# Side-chain substitutions in a minibinder against a GAF domain-containing protein

The starting design is a helical, 66-residue minibinder modelled against a GAF domain-containing protein from Nevskiaceae. Its second helix lies along a largely hydrophobic surface formed by the target's strands and helices, while its first helix reaches charged loops nearby.

Target sequence: MLRGLQSAIAWTSSASEPAQQVLRNTLRSACDVIGADAGFTLQTREDAVFEVACANRLGPTQLLDAVLGRAASALHRALVFGELGLADPAGSALTPDAEAAPAVVALPLDLGQRERGVLCLLRDDGPRGLSELDLEILGALADQAALALRASNQECALSKLAASLNAIGPQPA

Starting binder sequence: SKKEALQKLFDRLNPKQFEFYIKVGLIAQFNGLDKEEILEEIDKIAEEEGDLSPEFVEEFKKIIAL

Computed backbone of the complex, before any changes:
Amino acid sequence: MLRGLQSAIAWTSSASEPAQQVLRNTLRSACDVIGADAGFTLQTREDAVFEVACANRLGPTQLLDAVLGRAASALHRALVFGELGLADPAGSALTPDAEAAPAVVALPLDLGQRERGVLCLLRDDGPRGLSELDLEILGALADQAALALRASNQECALSKLAASLNAIGPQPA
Amino acid sequence: SKKEALQKLFDRLNPKQFEFYIKVGLIAQFNGLDKEEILEEIDKIAEEEGDLSPEFVEEFKKIIAL
């Protein structure tokens, strides 16, 4: 199987193409802010498992390894508790006031309707801690990502409603 | 409803259950698994991990089957 085809199959997301474009730009910008090597966004699906909505510089294998490895504690903090998740290079959780430079930054996304998402950034050689300015910029980028996903999810819901109305036709007896 | 049941389950995941939950989701996405294939994958992963309570695994499967 061609690598490009495998990536397309593995990356099928429910997020709309306009939302994916915003997420790609947001991930790229967030990586630039903190010198991250890669990043990804996850969101809940209607079937209540998470999906990758977008990824930057990560293939499926690398993403799965990160999620189950060094990013796991940070993702748990962000997705389950809705809080900033930070981890060191070994994947050990860091508190926000720790002086150690985080290798994983997981920003919770408020998707409304009690739905969960995360914008996660990975740094292999994190040269420095996060300044207050870094966190402020990352927060704004997370808000941008959340808005894009909310808009995509709302459009999906409206499309399903429109499809249901078309299928009903004349009122049944 | 399925959404409410999954949200309640998700809100109380410990770290090991969380890793299992997200692994199932990503594998399902990457391989395009349907509902029955997801249920089979859950059994496979739970057997390999060994640390998950049978009660949790069955609860998760019941909700996915909805």

Binder F10, F18, I22, L26 and F30 supply much of the nonpolar contact, and binder Y21 and Q29 hydrogen-bond to the target's backbone. All structures and effects on binding are computed, not measured. Each variant is compared with the parent sequence, the best design up to that point, and every substitution is in the binder.

## Variant 1: F10Y and F18N

What happens with F10Y in helix 1 and F18N in helix 2?

Result: The modelled interaction gets much weaker, and the variant has no reliable placement. In the parent, both phenylalanines touch target L79 and V80. A small, polar asparagine probably covers that patch poorly, though the two effects are not separated here.

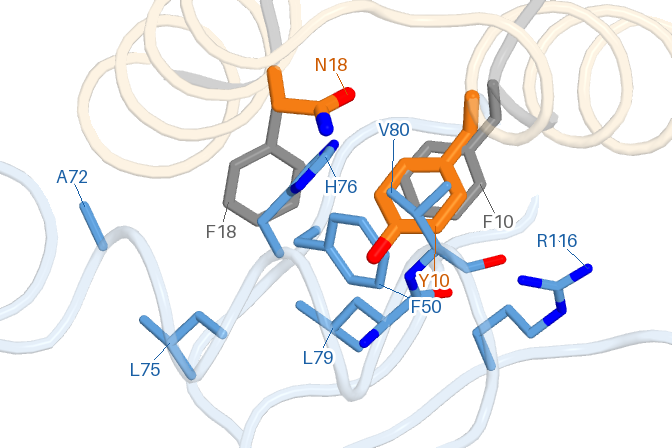
F18N and F10Y laid onto the parent's pose, with old side chains gray, new ones orange, and target residues, including F50, H76 and L79, blue. The close-ups each come from a single predicted structure, whose polar contacts are dashed; a bond that most other predictions lack is treated as absent in the text.

## Variant 2: K3N and F10Y

How does F10Y fare alongside K3N, also in helix 1?

Result: Predicted binding is about the same, so the parent stays. Binder N3 loses the lysine's salt bridge to target E115, while Y10 keeps target F50 and trades L79 and V80 for R116. Tolerance of tyrosine here points to F18N as the likelier problem in variant 1.

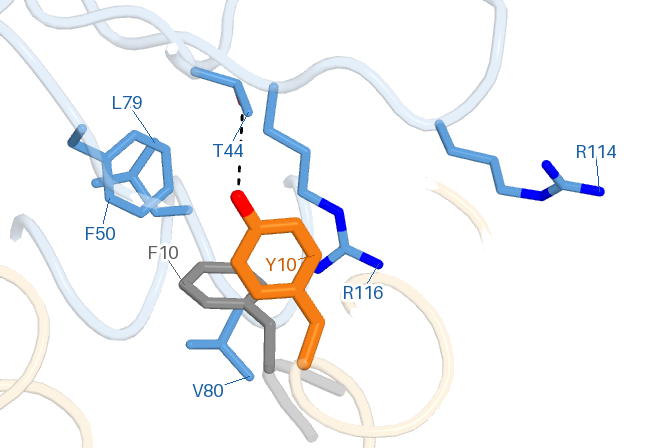
F10Y among target F50, L79, V80 and R116.

## Variant 3: F18W and Q29E

What do F18W and Q29E, both in helix 2, do together?

Result: They greatly weaken the modelled interaction, leaving no dependable pose. Tryptophan may crowd the phenylalanine's site by target L75 and L79, and glutamate may be repelled by target E51, which binder Q29 touches. Either could account for the loss.

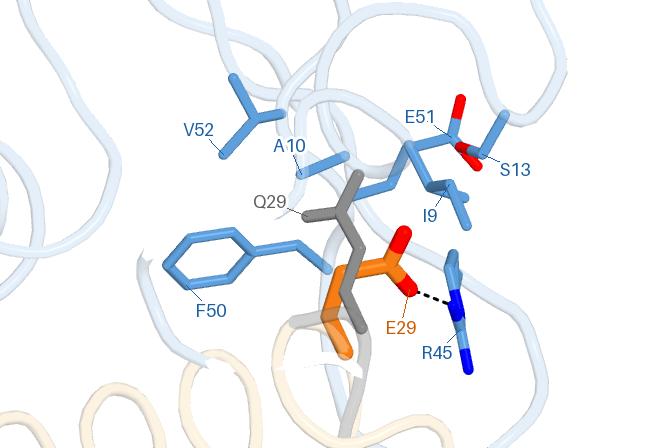
Q29E near target F50, E51 and V52.

## Variant 4: N14D

Does N14D, in the loop before helix 2, make a difference?

Result: The modelled interaction is essentially unchanged, and the substitution is not kept. Both side chains only graze target H76, so the added charge probably has little to act on.

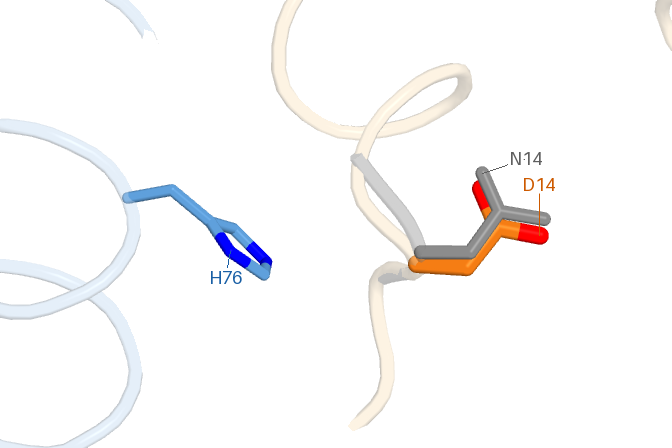
N14D beside target H76.

## Variant 5: F30H

What is the effect of F30H in helix 2?

Result: The modelled interaction gets weaker. Histidine still meets target W11 and P60 but loses V52, suggesting that a smaller, more polar ring suits this hydrophobic patch less well. A new hydrogen bond from binder Q7 to the backbone of target Q113 does not make up for it.

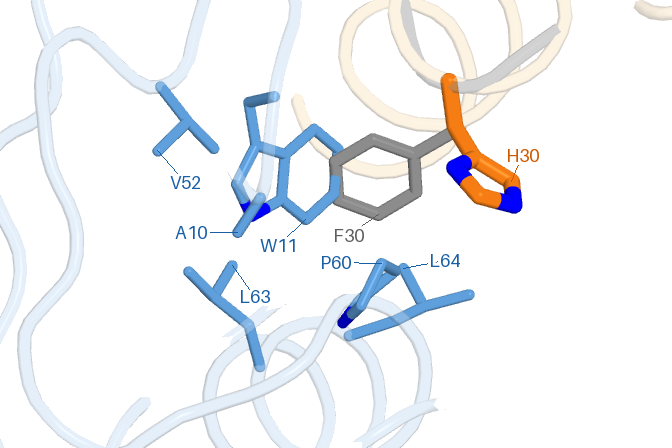
F30H among target W11, V52 and P60.

## Variant 6: L6Y and Q29R

How does the design respond to L6Y in helix 1 and Q29R in helix 2?

Result: Predicted binding falls sharply, with no trustworthy pose to inspect. In the parent, binder L6 rests on target A48, and Q29 hydrogen-bonds to the backbone of target T12 and V52. Arginine may be too long to reproduce those bonds, but the tyrosine could also contribute.

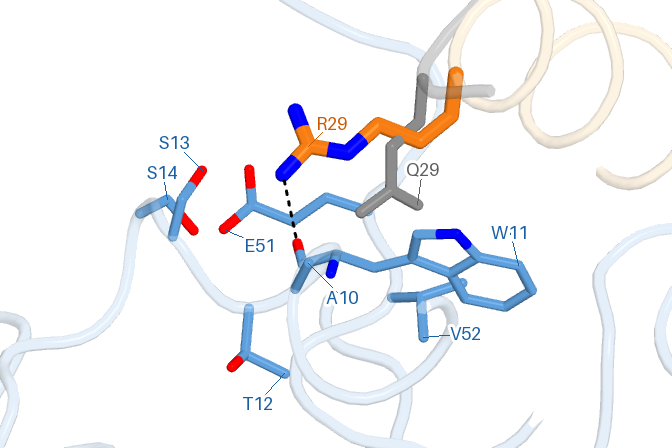
Q29R near target T12, E51 and V52.

## Variant 7: Q29M

What does Q29M do by itself?

Result: It weakens the modelled interaction. Methionine still lies against target E51 and V52, but the hydrogen bonds to the backbone of target T12 and V52 disappear. Since the side chains are similar in size, glutamine's amide appears to be what matters.

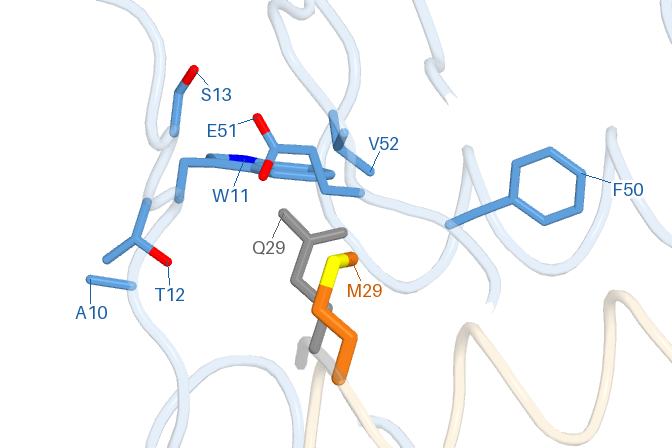
Q29M beside target T12, E51 and V52.

## Variant 8: L6F and F18D

What follows from L6F in helix 1 with F18D in helix 2?

Result: The modelled interaction becomes far weaker, and the binder cannot be placed with confidence. Aspartate puts a charge where binder F18 covers target L75, L79 and V80. The cost of burying that charge is a likely cause, although L6F is not tested alone.

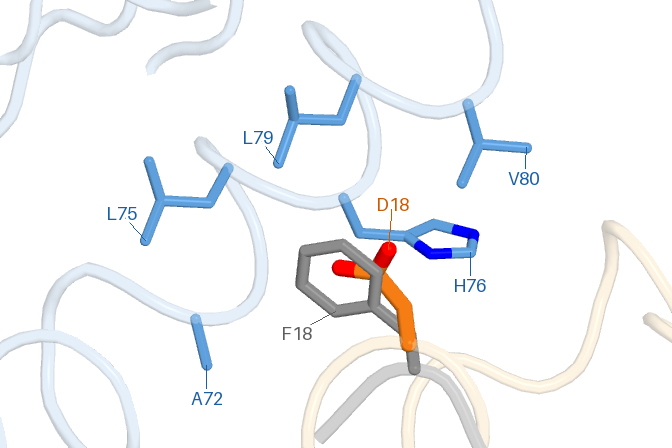
F18D near target L75, H76, L79 and V80.

## Variant 9: E19K

How does E19K, a charge reversal in helix 2, turn out?

Result: The modelled interaction gets stronger, and this variant becomes the parent sequence. Glutamate hardly reaches target L68 and A72, whereas lysine lies against both and hydrogen-bonds to the L68 backbone. Its long hydrocarbon stem and terminal amine seem to suit this spot, even though binder Q29 loses its bond to target T12.

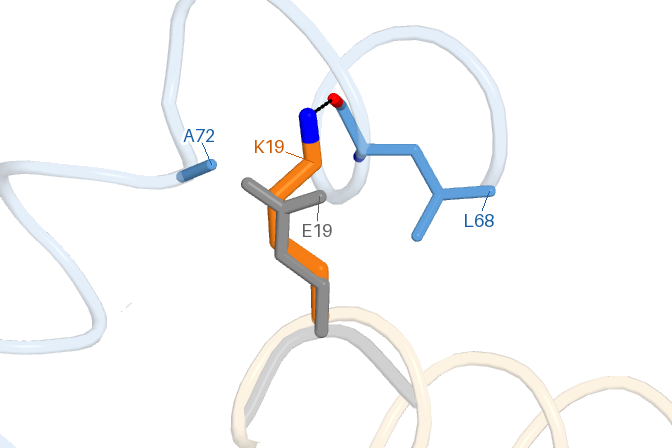
E19K beside target L68 and A72.

## Variant 10: F18A and Q29R

What happens when helix 2 carries F18A and Q29R?

Result: A much weaker interaction is predicted, without a credible pose. Alanine removes the ring that covers target L75 and L79, and arginine may disrupt the hydrogen bond to the backbone of target V52. Their shares of the loss are unknown.

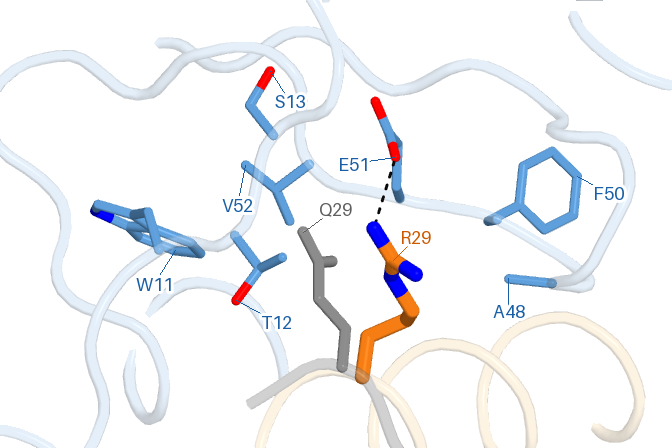
Q29R near target W11, E51 and V52.

## Variant 11: L6F and G25S

What comes of pairing L6F in helix 1 with G25S in helix 2?

Result: The pair strengthens the modelled interaction, and both are carried forward. Binder L6 has no consistent contact in this parent, but F6 reaches target T44 and A48. Where glycine only brushes target V49 and F50, serine sits against both and hydrogen-bonds to the F50 backbone. Binder Y21 also regains its bond to the backbone of target A48. Either substitution, or both, may help by filling unused space.

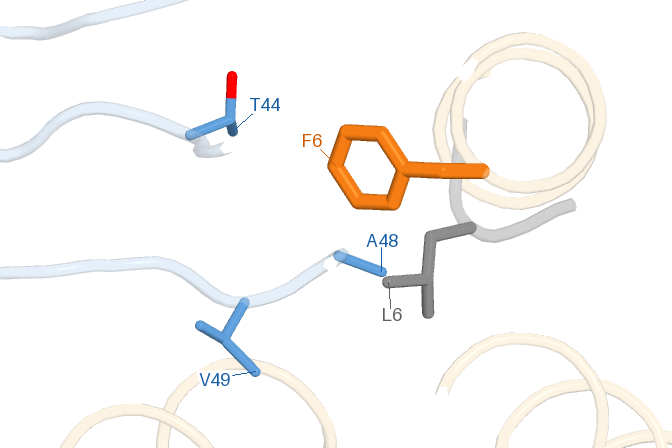
L6F beside target T44, A48 and V49.

## Variant 12: F10L and S25A

How do F10L in helix 1 and S25A in helix 2 compare with the parent?

Result: Predicted binding holds about level, and the parent is retained. Leucine keeps target F50 and R116 while giving up L79 and V80. Alanine keeps target V49 and F50 without serine's hydrogen bond, suggesting that this bond is dispensable.

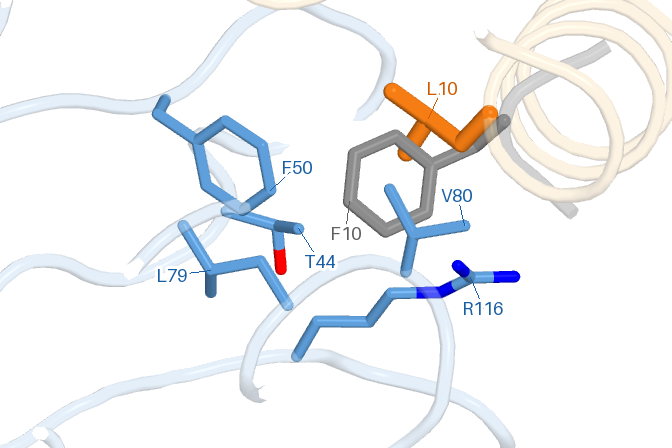
F10L among target F50, L79, V80 and R116.

## Variant 13: I64K

What does I64K in helix 4 change?

Result: The modelled interaction weakens. Lysine exchanges isoleucine's nonpolar contact with target A48 for a hydrogen bond to the backbone of target D47. Binder Y21 and I22 also lose their packing against target A48 and F50, respectively. An easily hydrated amine probably gains too little from its bond to repay these losses.

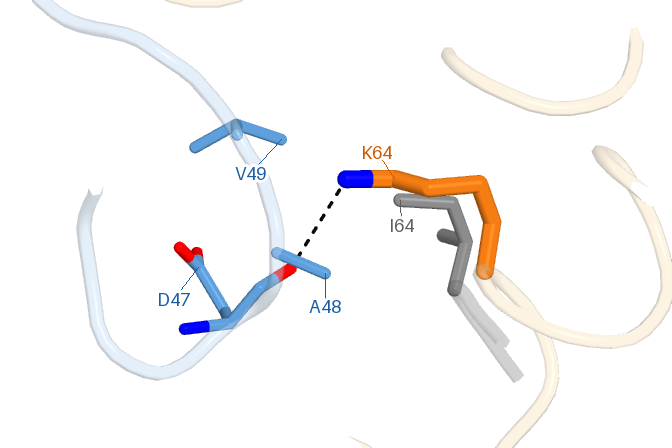
I64K near target D47, A48 and V49.

## Variant 14: F10L and I22L

What if F10L comes with I22L in helix 2?

Result: The modelled interaction grows stronger, and both substitutions enter the parent sequence. Binder L10 again keeps target F50 and R116, and L22 touches target F50 and V67 just as isoleucine does. Elsewhere, binder K3 gains a hydrogen bond to the backbone of target Q113, F6 reaches target V49, and the Q7 backbone bonds to target R116. Helix 1 may settle more closely, but contacts at the substituted positions do not explain the gain.

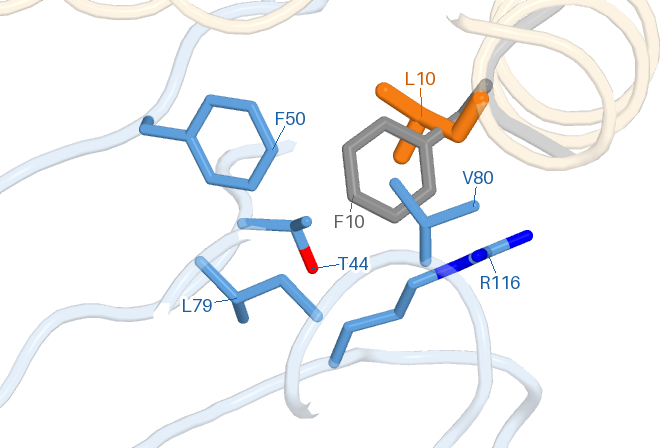
F10L near target T44, F50 and R116.

## Variant 15: Q7L

How does Q7L in helix 1 affect the design?

Result: The modelled interaction barely changes, so the parent stands. Glutamine hydrogen-bonds to target R116 and the backbone of target R114, while leucine merely skims this loop. Those bonds may add little because water competes for them, or a new contact between binder K3 and target E115 may compensate.

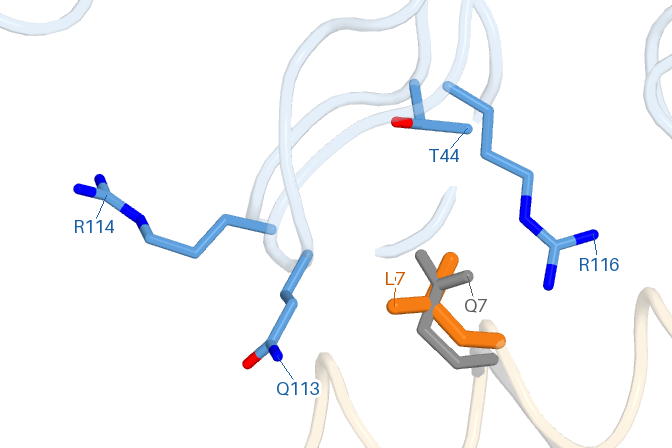
Q7L beside target Q113, R114 and R116.

## Variant 16: N14D and F18L

What is the outcome of the loop substitution N14D with F18L in helix 2?

Result: Predicted binding is about equal to the parent's, and neither is adopted. Binder D14 remains at the fringe of target H76. Leucine retains target F50, H76 and L79 but loses L75 and V80, so a fairly large aliphatic side chain seems able to stand in for the ring.

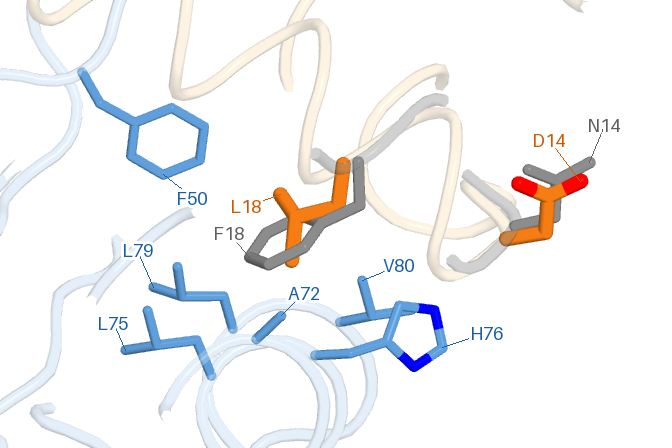
F18L and N14D near target F50, H76 and L79.

## Variant 17: Y21M and Q29I

Where do Y21M and Q29I, both in helix 2, leave the design?

Result: The modelled interaction is weaker. Methionine keeps target F50 but loses tyrosine's packing and backbone hydrogen bond at target A48. Isoleucine touches only target E51, without glutamine's bonds to target T12 and V52. Both remove polar links to the backbone, a plausible cause that cannot be assigned to either alone.

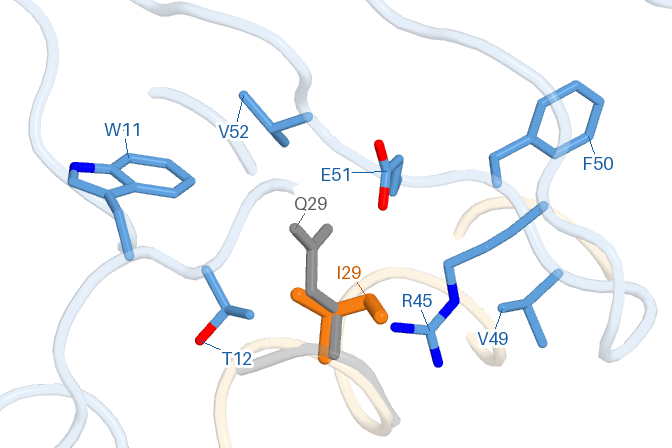
Q29I among target W11, T12, E51 and V52.

## Variant 18: Q7L and K8D

What do the adjacent helix 1 substitutions Q7L and K8D do?

Result: They leave the modelled interaction much as it is and are not kept. Leucine touches target R114 but lacks glutamine's hydrogen bonds. Aspartate forms a salt bridge with that arginine, where lysine has no lasting contact. As Q7L alone is also neutral, the bridge appears to add little.

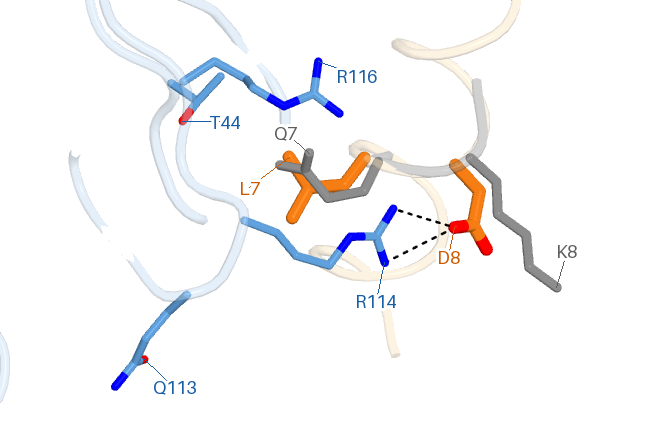
Q7L and K8D near target Q113, R114 and R116.

## Variant 19: L10Y and Q29D

How do L10Y in helix 1 and Q29D in helix 2 fare?

Result: The modelled interaction gets much weaker. Tyrosine adds contact with target L79 and V80 and a hydrogen bond to the L79 backbone. Aspartate keeps the bond to target V52, but loses that to target T12 and brings a negative charge close to target E51. With tyrosine tolerated in variant 2, Q29D is the likelier cause, although the backgrounds differ.

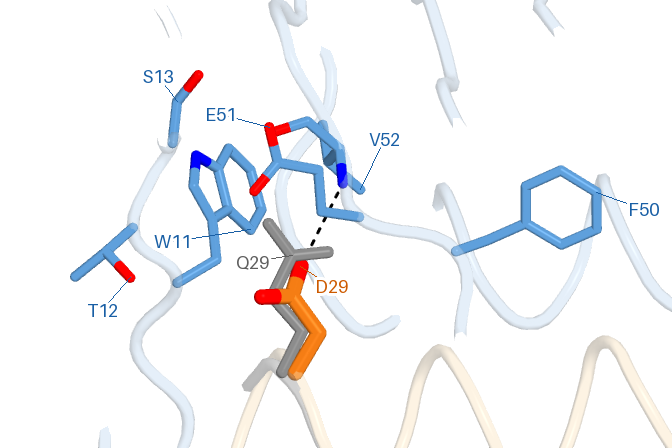
Q29D beside target T12, E51 and V52.

## The final design and what the target favors

The best design is variant 14, carrying L6F, F10L, E19K, I22L and G25S. Its modelled interaction is far stronger than the starting design's, and its interface is predicted with confidence.

Final binder sequence: SKKEAFQKLLDRLNPKQFKFYLKVSLIAQFNGLDKEEILEEIDKIAEEEGDLSPEFVEEFKKIIAL

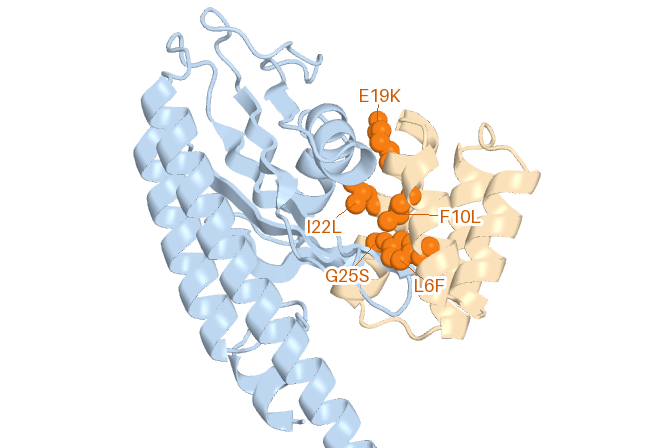
The final complex, with the target pale blue, the binder pale orange, and side chains that differ from the start as orange spheres.

The predictions favor a hydrophobic face on binder helix 2. That means phenylalanine or leucine at 18 against target F50 and L79, leucines at 22 and 26 against target V67, and phenylalanine over histidine at 30 by target W11 and P60. Around this face, they favor side chains that reach the target's backbone, most clearly binder Q29 and K19, and possibly Y21. A small serine or alanine fits at 25.

Outside helix 2, the favored design has binder F6 and I64 against target A48, and L10 against target F50, though F6 and L10 enter only in paired substitutions. The polar contacts altered at binder positions 3, 7, 8 and 14 seem to matter little.

The predictions argue against replacing binder Q29, especially with a charged residue, and against lysine at 64. Asparagine, aspartate, alanine and tryptophan at 18 also look unfavorable, although each is seen only alongside another substitution.